The surface this binder covered on the LexA repressor from a Chlamydiia bacterium was built largely from strands and their neighboring loops, with nonpolar side chains scattered among polar and charged ones. The binder was a helical miniprotein of 71 residues that met it mainly with its second and third helices. All structures and outcomes here were computed rather than measured, so every effect on binding is a prediction.

Target sequence: MHGLTQKQRTLLDFIKQCDAMPSYRTIQRKFAYASVSTVAGHIAALKKKGYLPLPKTEDGACSVPIIGVFAEGKPLELNVRSTSVVWTAKRRETLYALHVQSAQEHILEGDILVIATSTEPCDQMLCLVEIDGNAHLRRTALEGPYIRLVALSGEEQIVAKDDIIIRAHILEIIRRL

Starting binder: QSIEEAYAEAYSGEEDYVYFQSFLIALPMYRLARRRGEEEGAAQVRAYMEALAPQFDPEFAARLRAEYERQ

Here is the predicted structure of the unmutated complex.
């Protein structure tokens, strides 16, 4: 390895053996470094010299945190529990997930919504929106100073742009049997 | 230094990342709720972030708390 110290070469070889980038604390413990700052210095050197990040292969799955609970027409409930994740394909957008407590039509209690953070209206996808502090799933279309909302039931509603928060687009629904 | 850069220097494992990703999702929700004067919603999101910060070591947790305690 050109330009690397022996410690840096050993660290790079370890990282190559991992399925994912190990935490700096994992590295600190593995190699008995005095501090996480020492690890950060070695990682910074590897990045500066072009050895990290490792060459990306095909897009893989990523873990997405479940950060709360969705119930149609109620405030979005955020909670910290034993961290639960779902796996989905990697994406550029920031992803999170919600447990469904209640929803409309084919979306059932116990489903998991995988959500891409977005503030843009979209009439081709369900959006997670907030109106008067309550969460809803709607397709949305911009109409001048208004947004047209279409529920899964087919019910339509028009609201002023300032009366709605678009939080995300629904990418997928995961149902465990 | 941004909290993303600070995180990348101190942490890189999946275990820590889930908590950090959750914080990064919550912070803009909190800021928006405050800007709109939605006190009940802001308080809920703040409580969520306060529960996430202790998952990190004290130095980084203090850095995260500074992001939502400011202003």
């Amino acid at each position: 390895m050109h330009g690397l110290t022996q410690k840096q070469r050993t660290l790079l070889d370890f990282i190559k053996q991992c399925d994912a980038m190990p935490s700096y604390r994992t590295i600190q413990r593995k190699f008995a470094y005095a501090s996480v700052s020492t690890v950060a210095g070695h990682i910074a050197a590897l990045k500066k010299k072009g050895y990290l990040p490792l060459p990306k292969t095909e897009d893989g799955a990523c873990s997405v945190p479940i950060i709360g609970v969705f119930a149609e027409g109620k405030p979005l409930e955020l909670n910290v529990r034993s961290t639960s994740v779902v796996w989905t394909a990697k994406r550029r957008e920031t992803l999170y997930a919600l447990h469904v407590q209640s929803a409309q039509e084919h979306i059932l209690e116990g489903d998991i919504l995988v959500i891409a953070t977005s503030t843009e209206p979209c009439d081709q996808m369900l959006c997670l929106v907030e109106i008067d502090g309550n969460a809803h799933l709607r397709r949305t279309a911009l109409e001048g100073p208004y947004i047209r909302l279409v529920a899964l039931s087919g019910e339509e509603q028009i609201v002023a742009k300032d009366d709605i928060i678009i939080r995300a687009h629904i990418l997928e629904i995961i149902r465990r049997l | 230094q941004s909290i993303e850069e600070a995180y990348a220097e101190a942490y890189s494992g999946e275990e820590d990342y889930v908590y950090f990703q959750s914080f990064l999702i919550a912070l803009p929700m909190y800021r928006l709720a405050r800007r709109r004067g939605e006190e009940e919603g802001a308080a809920q999101v703040r409580a969520y972030m306060e529960a996430l910060a202790p998952q990190f070591d004290p130095e980084f947790a203090a850095r995260l708390r500074a992001e939502y305690e400011r202003q």

A script chose the mutations, all of them in the binder. Each trial was built on the current lead, initially the starting design, and compared with it.

## Trial 1: E9Y + M29E

Binder E9, in helix 1, only grazed target A40, while M29, in helix 2, rested against target R167. Replacing them with tyrosine and glutamate was predicted to destabilize the complex, and the pair was dropped. The variant could not be placed reliably on the target. A glutamate near an arginine might suggest a salt bridge, but there was no trustworthy structure to show one, and either mutation could have caused the loss.

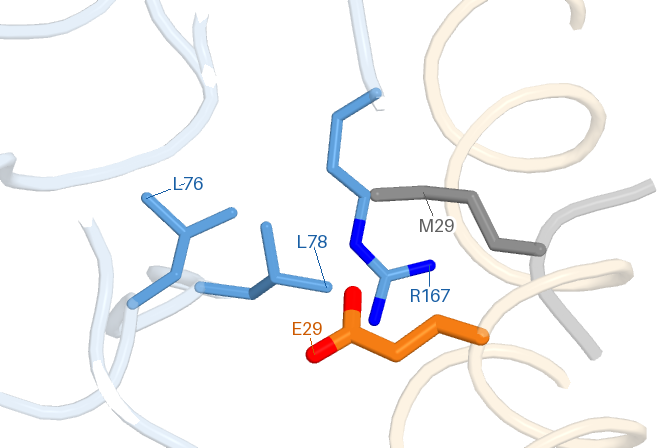
M29E near target L76, L78 and R167, with the old side chain in gray, the new one in orange and target residues in blue. In every panel, a dashed line is a polar contact in that particular model; the text counts only contacts that most of the models share.

## Trial 2: Y48T + A51V

In helix 3, binder Y48 lay against target I67, L78, N79 and V80, and A51 also touched that valine. The prediction for the double mutant was a less stable complex, with no dependable binding position. Threonine is much smaller than tyrosine, and both new residues branch close to the backbone, which helices tend to disfavor. Either effect could have contributed.

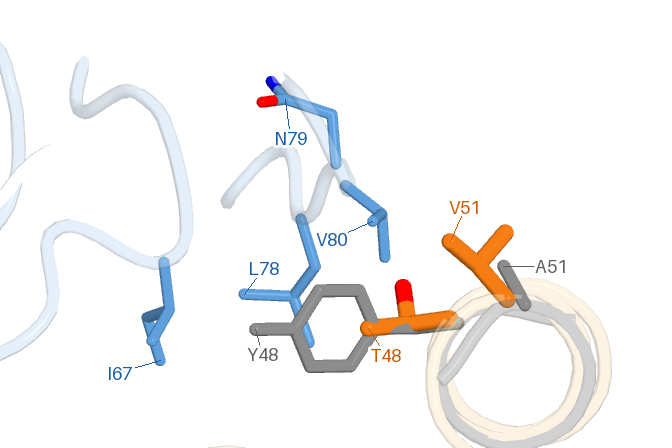
Y48T + A51V overlaid on the lead's pose, beside target I67, L78, N79 and V80.

## Trial 3: Y48I

The binder tyrosine that covered target I67 and the L78 to V80 loop became isoleucine, with nothing else changed. This was predicted to destabilize the complex and left the binder's placement uncertain. Being hydrophobic was apparently not enough here, perhaps because isoleucine lacks the reach and flat face of a ring.

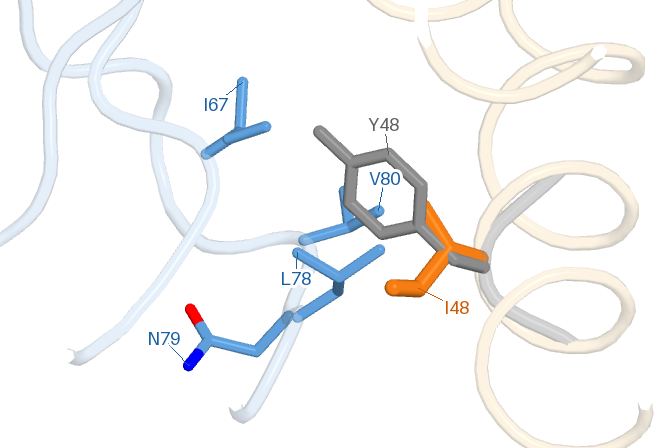
Y48I superimposed on the lead's pose, with target I67 and L78 to V80.

## Trial 4: R36N + D57E

Binder R36, in helix 2, brushed target D162 and I165, and the binder's loop residue D57 lay just within reach of target R25. Together, the mutations were predicted to destabilize the complex. No convincing arrangement emerged. Asparagine removed a positive charge near an aspartate, while glutamate kept the charge at position 57, but such faint original contacts explained little.

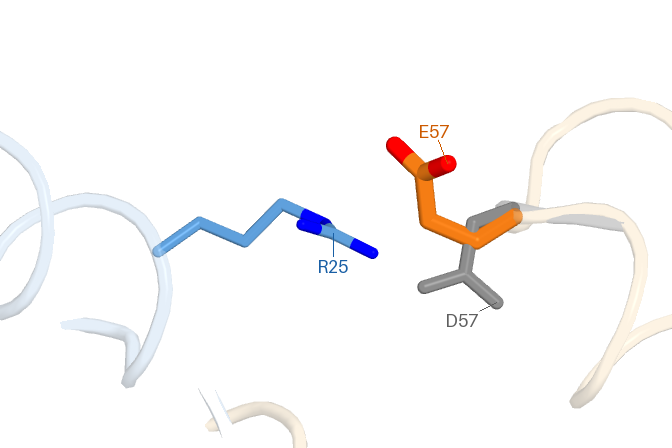
D57E and target R25, with the variant laid onto the lead's pose.

## Trial 5: L32M + L52V

Two binder leucines changed: L32 in helix 2, which met target I165, and L52 in helix 3, which met target V80. The modeled complex was destabilized, and its geometry was unclear. Both replacements were still nonpolar, so shape may have mattered, methionine being more flexible than leucine and valine shorter. Their effects could not be separated.

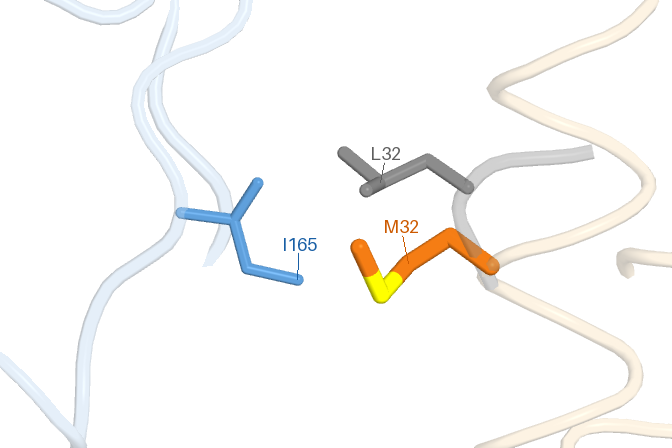
L32M next to target I165.

## Trial 6: A51E

The small methyl group of binder A51 sat against target V80. Putting glutamate there was predicted to destabilize the complex, and the new contacts could not be read with confidence. A long, charged side chain probably made a poor neighbor for valine. The earlier variant containing A51V was also consistent with a preference for a small residue, though it had lost Y48 too.

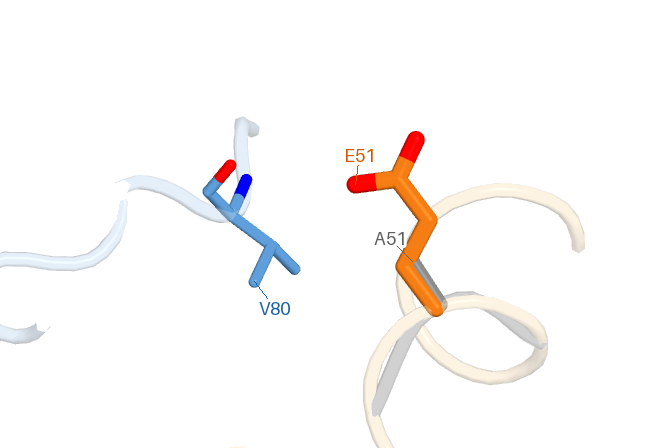
A51E placed on the lead's pose, beside target V80.

## Trial 7: G13Y + Q21L

Binder G13, in a loop, skimmed target M21 and S23, while binder Q21, in helix 2, leaned on target P65. With tyrosine and leucine in their places, the complex was predicted to lose stability, and the binder found no well-defined position. The loop may have needed glycine's flexibility, or leucine may have fitted less well than glutamine.

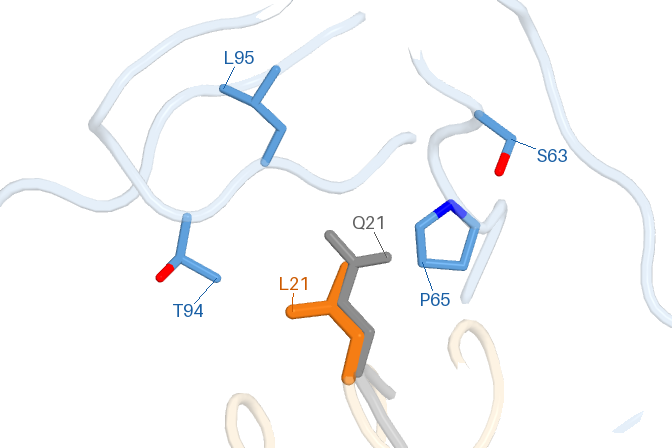
Q21L overlaid on the lead's pose, among target S63, P65, T94 and L95.

## Trial 8: S12D

In the same binder loop, S12 touched target Y24. Aspartate was predicted to be destabilizing, and no reliable structure showed where it went. It added a negative charge close to the binder's own E14 and E15, and possibly against the target's aromatic ring, either of which might have been unfavorable.

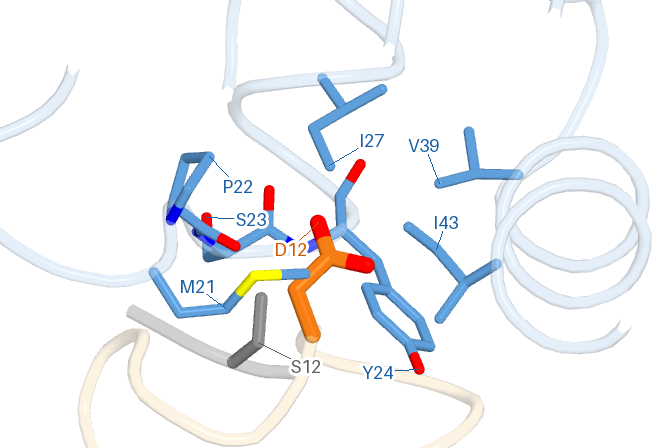
S12D laid onto the lead's pose, with target Y24 and neighbors including M21, S23 and I27.

## Trial 9: Y48Q

Glutamine replaced the binder tyrosine that spanned target I67, L78, N79 and V80. The mutation was predicted to destabilize the complex, leaving the mode of binding in doubt. A flexible polar residue and a branched nonpolar one had now each fallen short as single mutations, suggesting that this patch favored tyrosine's broad ring.

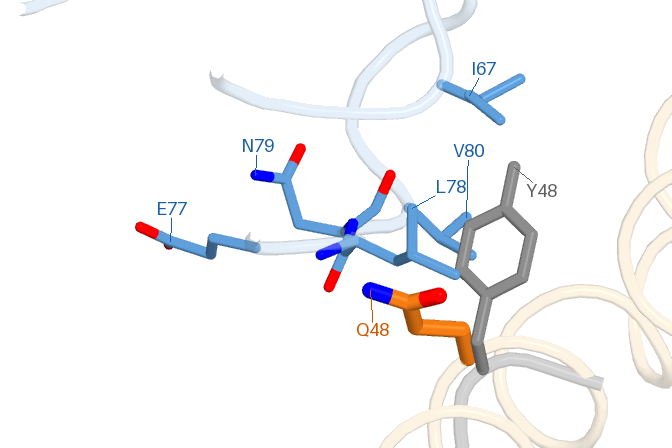
Y48Q superimposed on the lead's pose, near target I67 and E77 to V80.

## Trial 10: E9R + E14H

Binder E9 had only a glancing contact with target A40, whereas E14, in helix 2, rested on target A20. Exchanging them for arginine and histidine was predicted to destabilize the complex. The variant's position was unresolved. Making this part of the binder less negative may have hurt, but neither alanine contact offered a clear explanation.

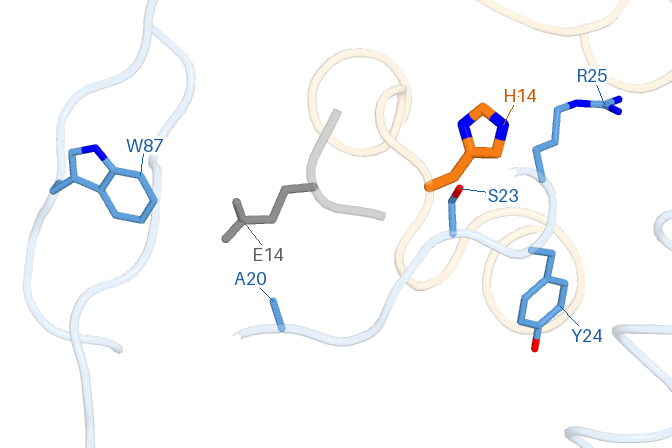
E14H on the lead's pose, with target A20, S23, Y24, R25 and W87.

## Trial 11: M29F + Y48F

Phenylalanine replaced both binder M29, beside target R167, and binder Y48, on target I67 and the L78 to V80 loop. The result was a predicted destabilization, without a credible pose. Position 48 kept its ring and lost only its hydroxyl. That group may have mattered, but the extra bulk at position 29 could equally have been responsible.

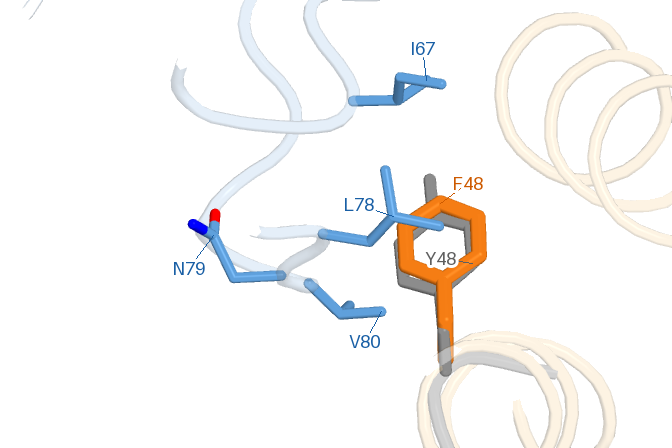
Y48F overlaid on the lead's pose, against target I67, L78, N79 and V80.

## Trial 12: Q44L + D57E

From helix 3, binder Q44 hydrogen-bonded to the backbone of target L76 and L78, while D57 lightly touched target R25. This pair was predicted to destabilize the complex, so the starting design remained the current lead. The new interface was uncertain, but a leucine side chain cannot make glutamine's hydrogen bonds. Their loss was a plausible cause, although D57E was never tested alone.

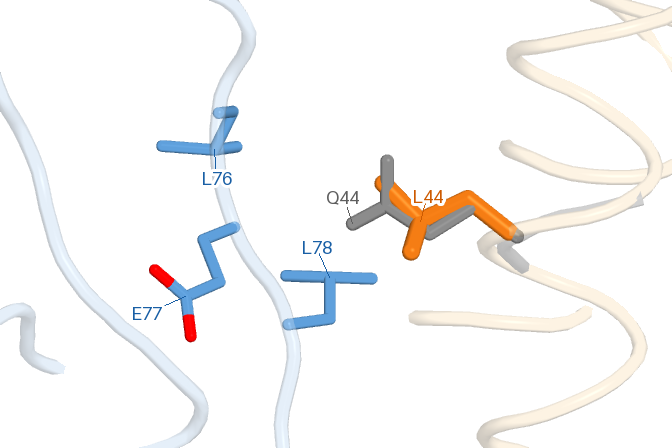
Q44L placed on the lead's pose, alongside target L76, E77 and L78.

## Trial 13: G41F

Binder G41, in helix 3, had no consistent contact with the target. Phenylalanine there was predicted to stabilize the complex greatly, and the variant became the current lead.

The new ring lay against target R167, and the binder shifted. Binder M29 gained a contact with target Y96, while binder E38 settled against target I165 and formed a salt bridge with R167. Aromatic rings pair well with arginine's flat, positively charged end, and replacing glycine often steadies a helix. Both effects may have helped, along with the contacts gained in the shift.

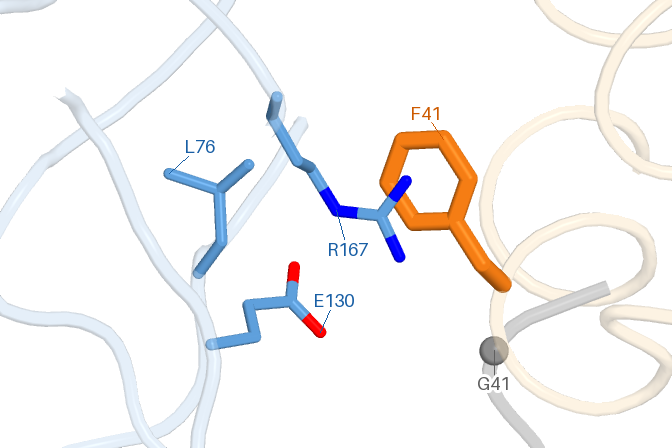
G41F with target L76, E130 and R167.

## Trial 14: A10N + P28E

In the lead carrying G41F, binder A10 in helix 1 grazed target R25, and P28 in helix 2 had no lasting target contact. The two mutations were predicted to stabilize the complex, and both joined G41F in the current lead.

Binder N10 made no regular contact, and E28 only brushed target T94. The pose moved again, bringing binder E15 against target S82 and parting binder M29 from target Y96. The new side chains' contacts hardly explained the gain. Removing a proline, which interrupts helical hydrogen bonding, may have improved the shape of helix 2, but neither mutation was tested separately.

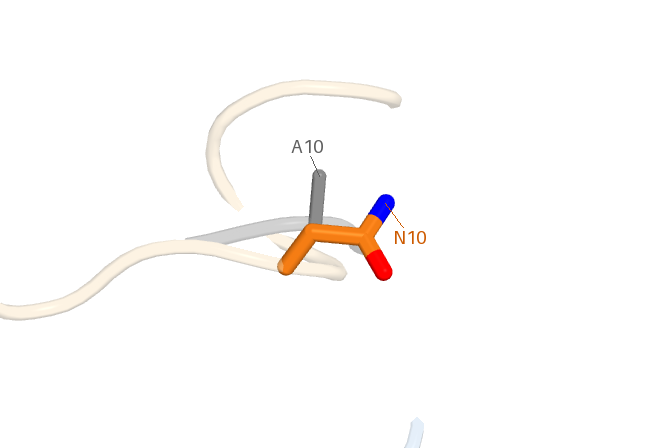
A10N with the old binder laid onto the new pose and no target residue close enough to draw.

## Trial 15: I25V

Binder I25, in helix 2, nestled against target P65, T94 and Y96. Shortening it to valine left the predicted stability about the same, and the current lead kept isoleucine. V25 still reached target T94 and Y96 but no longer P65. That contact seemed dispensable, perhaps because binder V18 also covered the proline.

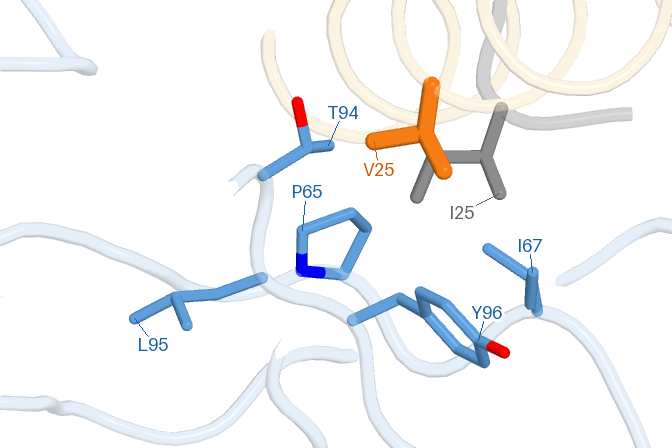
I25V among target P65, I67, T94, L95 and Y96.

## Trial 16: Y19V

Also in helix 2, binder Y19 stretched along target V80, R81 and S82. Valine was predicted to destabilize the complex and was not kept. It made no persistent target contact, and the binder shifted: E15 and V18 lost target S82, and Q55 lost target V80. The large tyrosine probably helped seat the binder against this loop, supporting other contacts as well as its own.

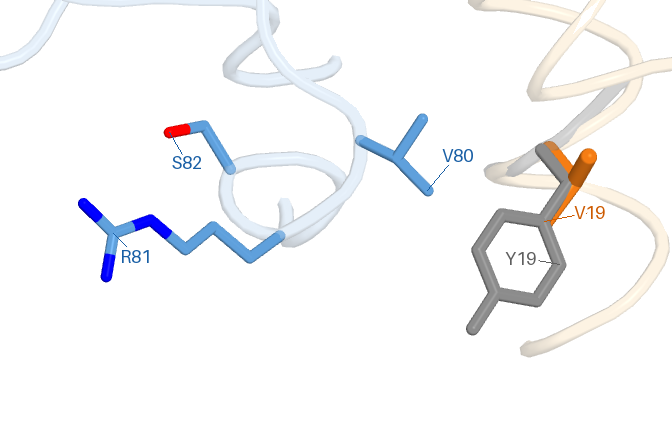
Y19V beside target V80, R81 and S82.

## What this target wants from a binder

The best design came from trial 14 and carried A10N + P28E + G41F. Its complex was predicted to be far more stable than the starting one, with a confidently modeled interface.

Final binder: QSIEEAYAENYSGEEDYVYFQSFLIALEMYRLARRRGEEEFAAQVRAYMEALAPQFDPEFAARLRAEYERQ

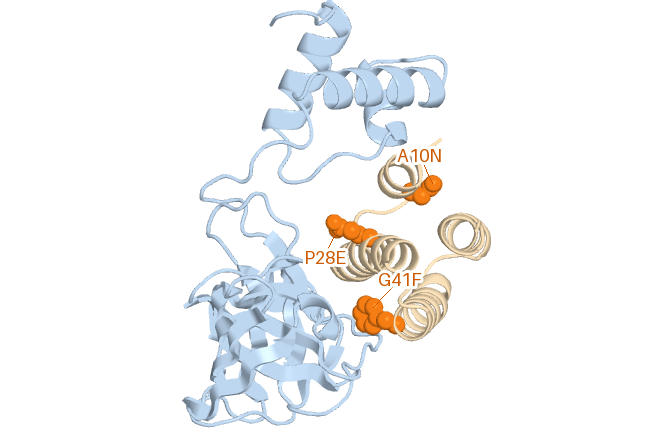
The whole final complex, with the target in pale blue, the binder in pale orange and side chains that differ from the start as orange spheres.

The predictions favored large aromatic side chains at three binder positions: F41 against target R167, Y48 across target I67 and L78 to V80, and Y19 along target V80 to S82. Single mutations supported each of them. At position 25, facing target T94 and Y96, isoleucine and valine served about equally well.

Around these, the final model placed the binder's acidic E38 against target R167 and had Q44 hydrogen-bonding to the backbone of target L76. Binder L52 and Q55 covered target V80, while E15, Y17 and V18 between them met target S63, P65 and S82. None of these was tested alone. The predictions also favored N10 and E28 as a pair, possibly through the binder's own shape. Binder R36 remained near the like-charged target R167, a possible liability, though its only replacement came in an unfavorable pair before the pose shifted.

The changes to avoid, according to the predictions, were smaller, nonaromatic residues at positions 19 and 48 and, at least in the starting design, acidic residues at 12 and 51. Overall, they favored broad rings laid against the target's loop and its R167, supported by a salt bridge and a hydrogen bond to the backbone.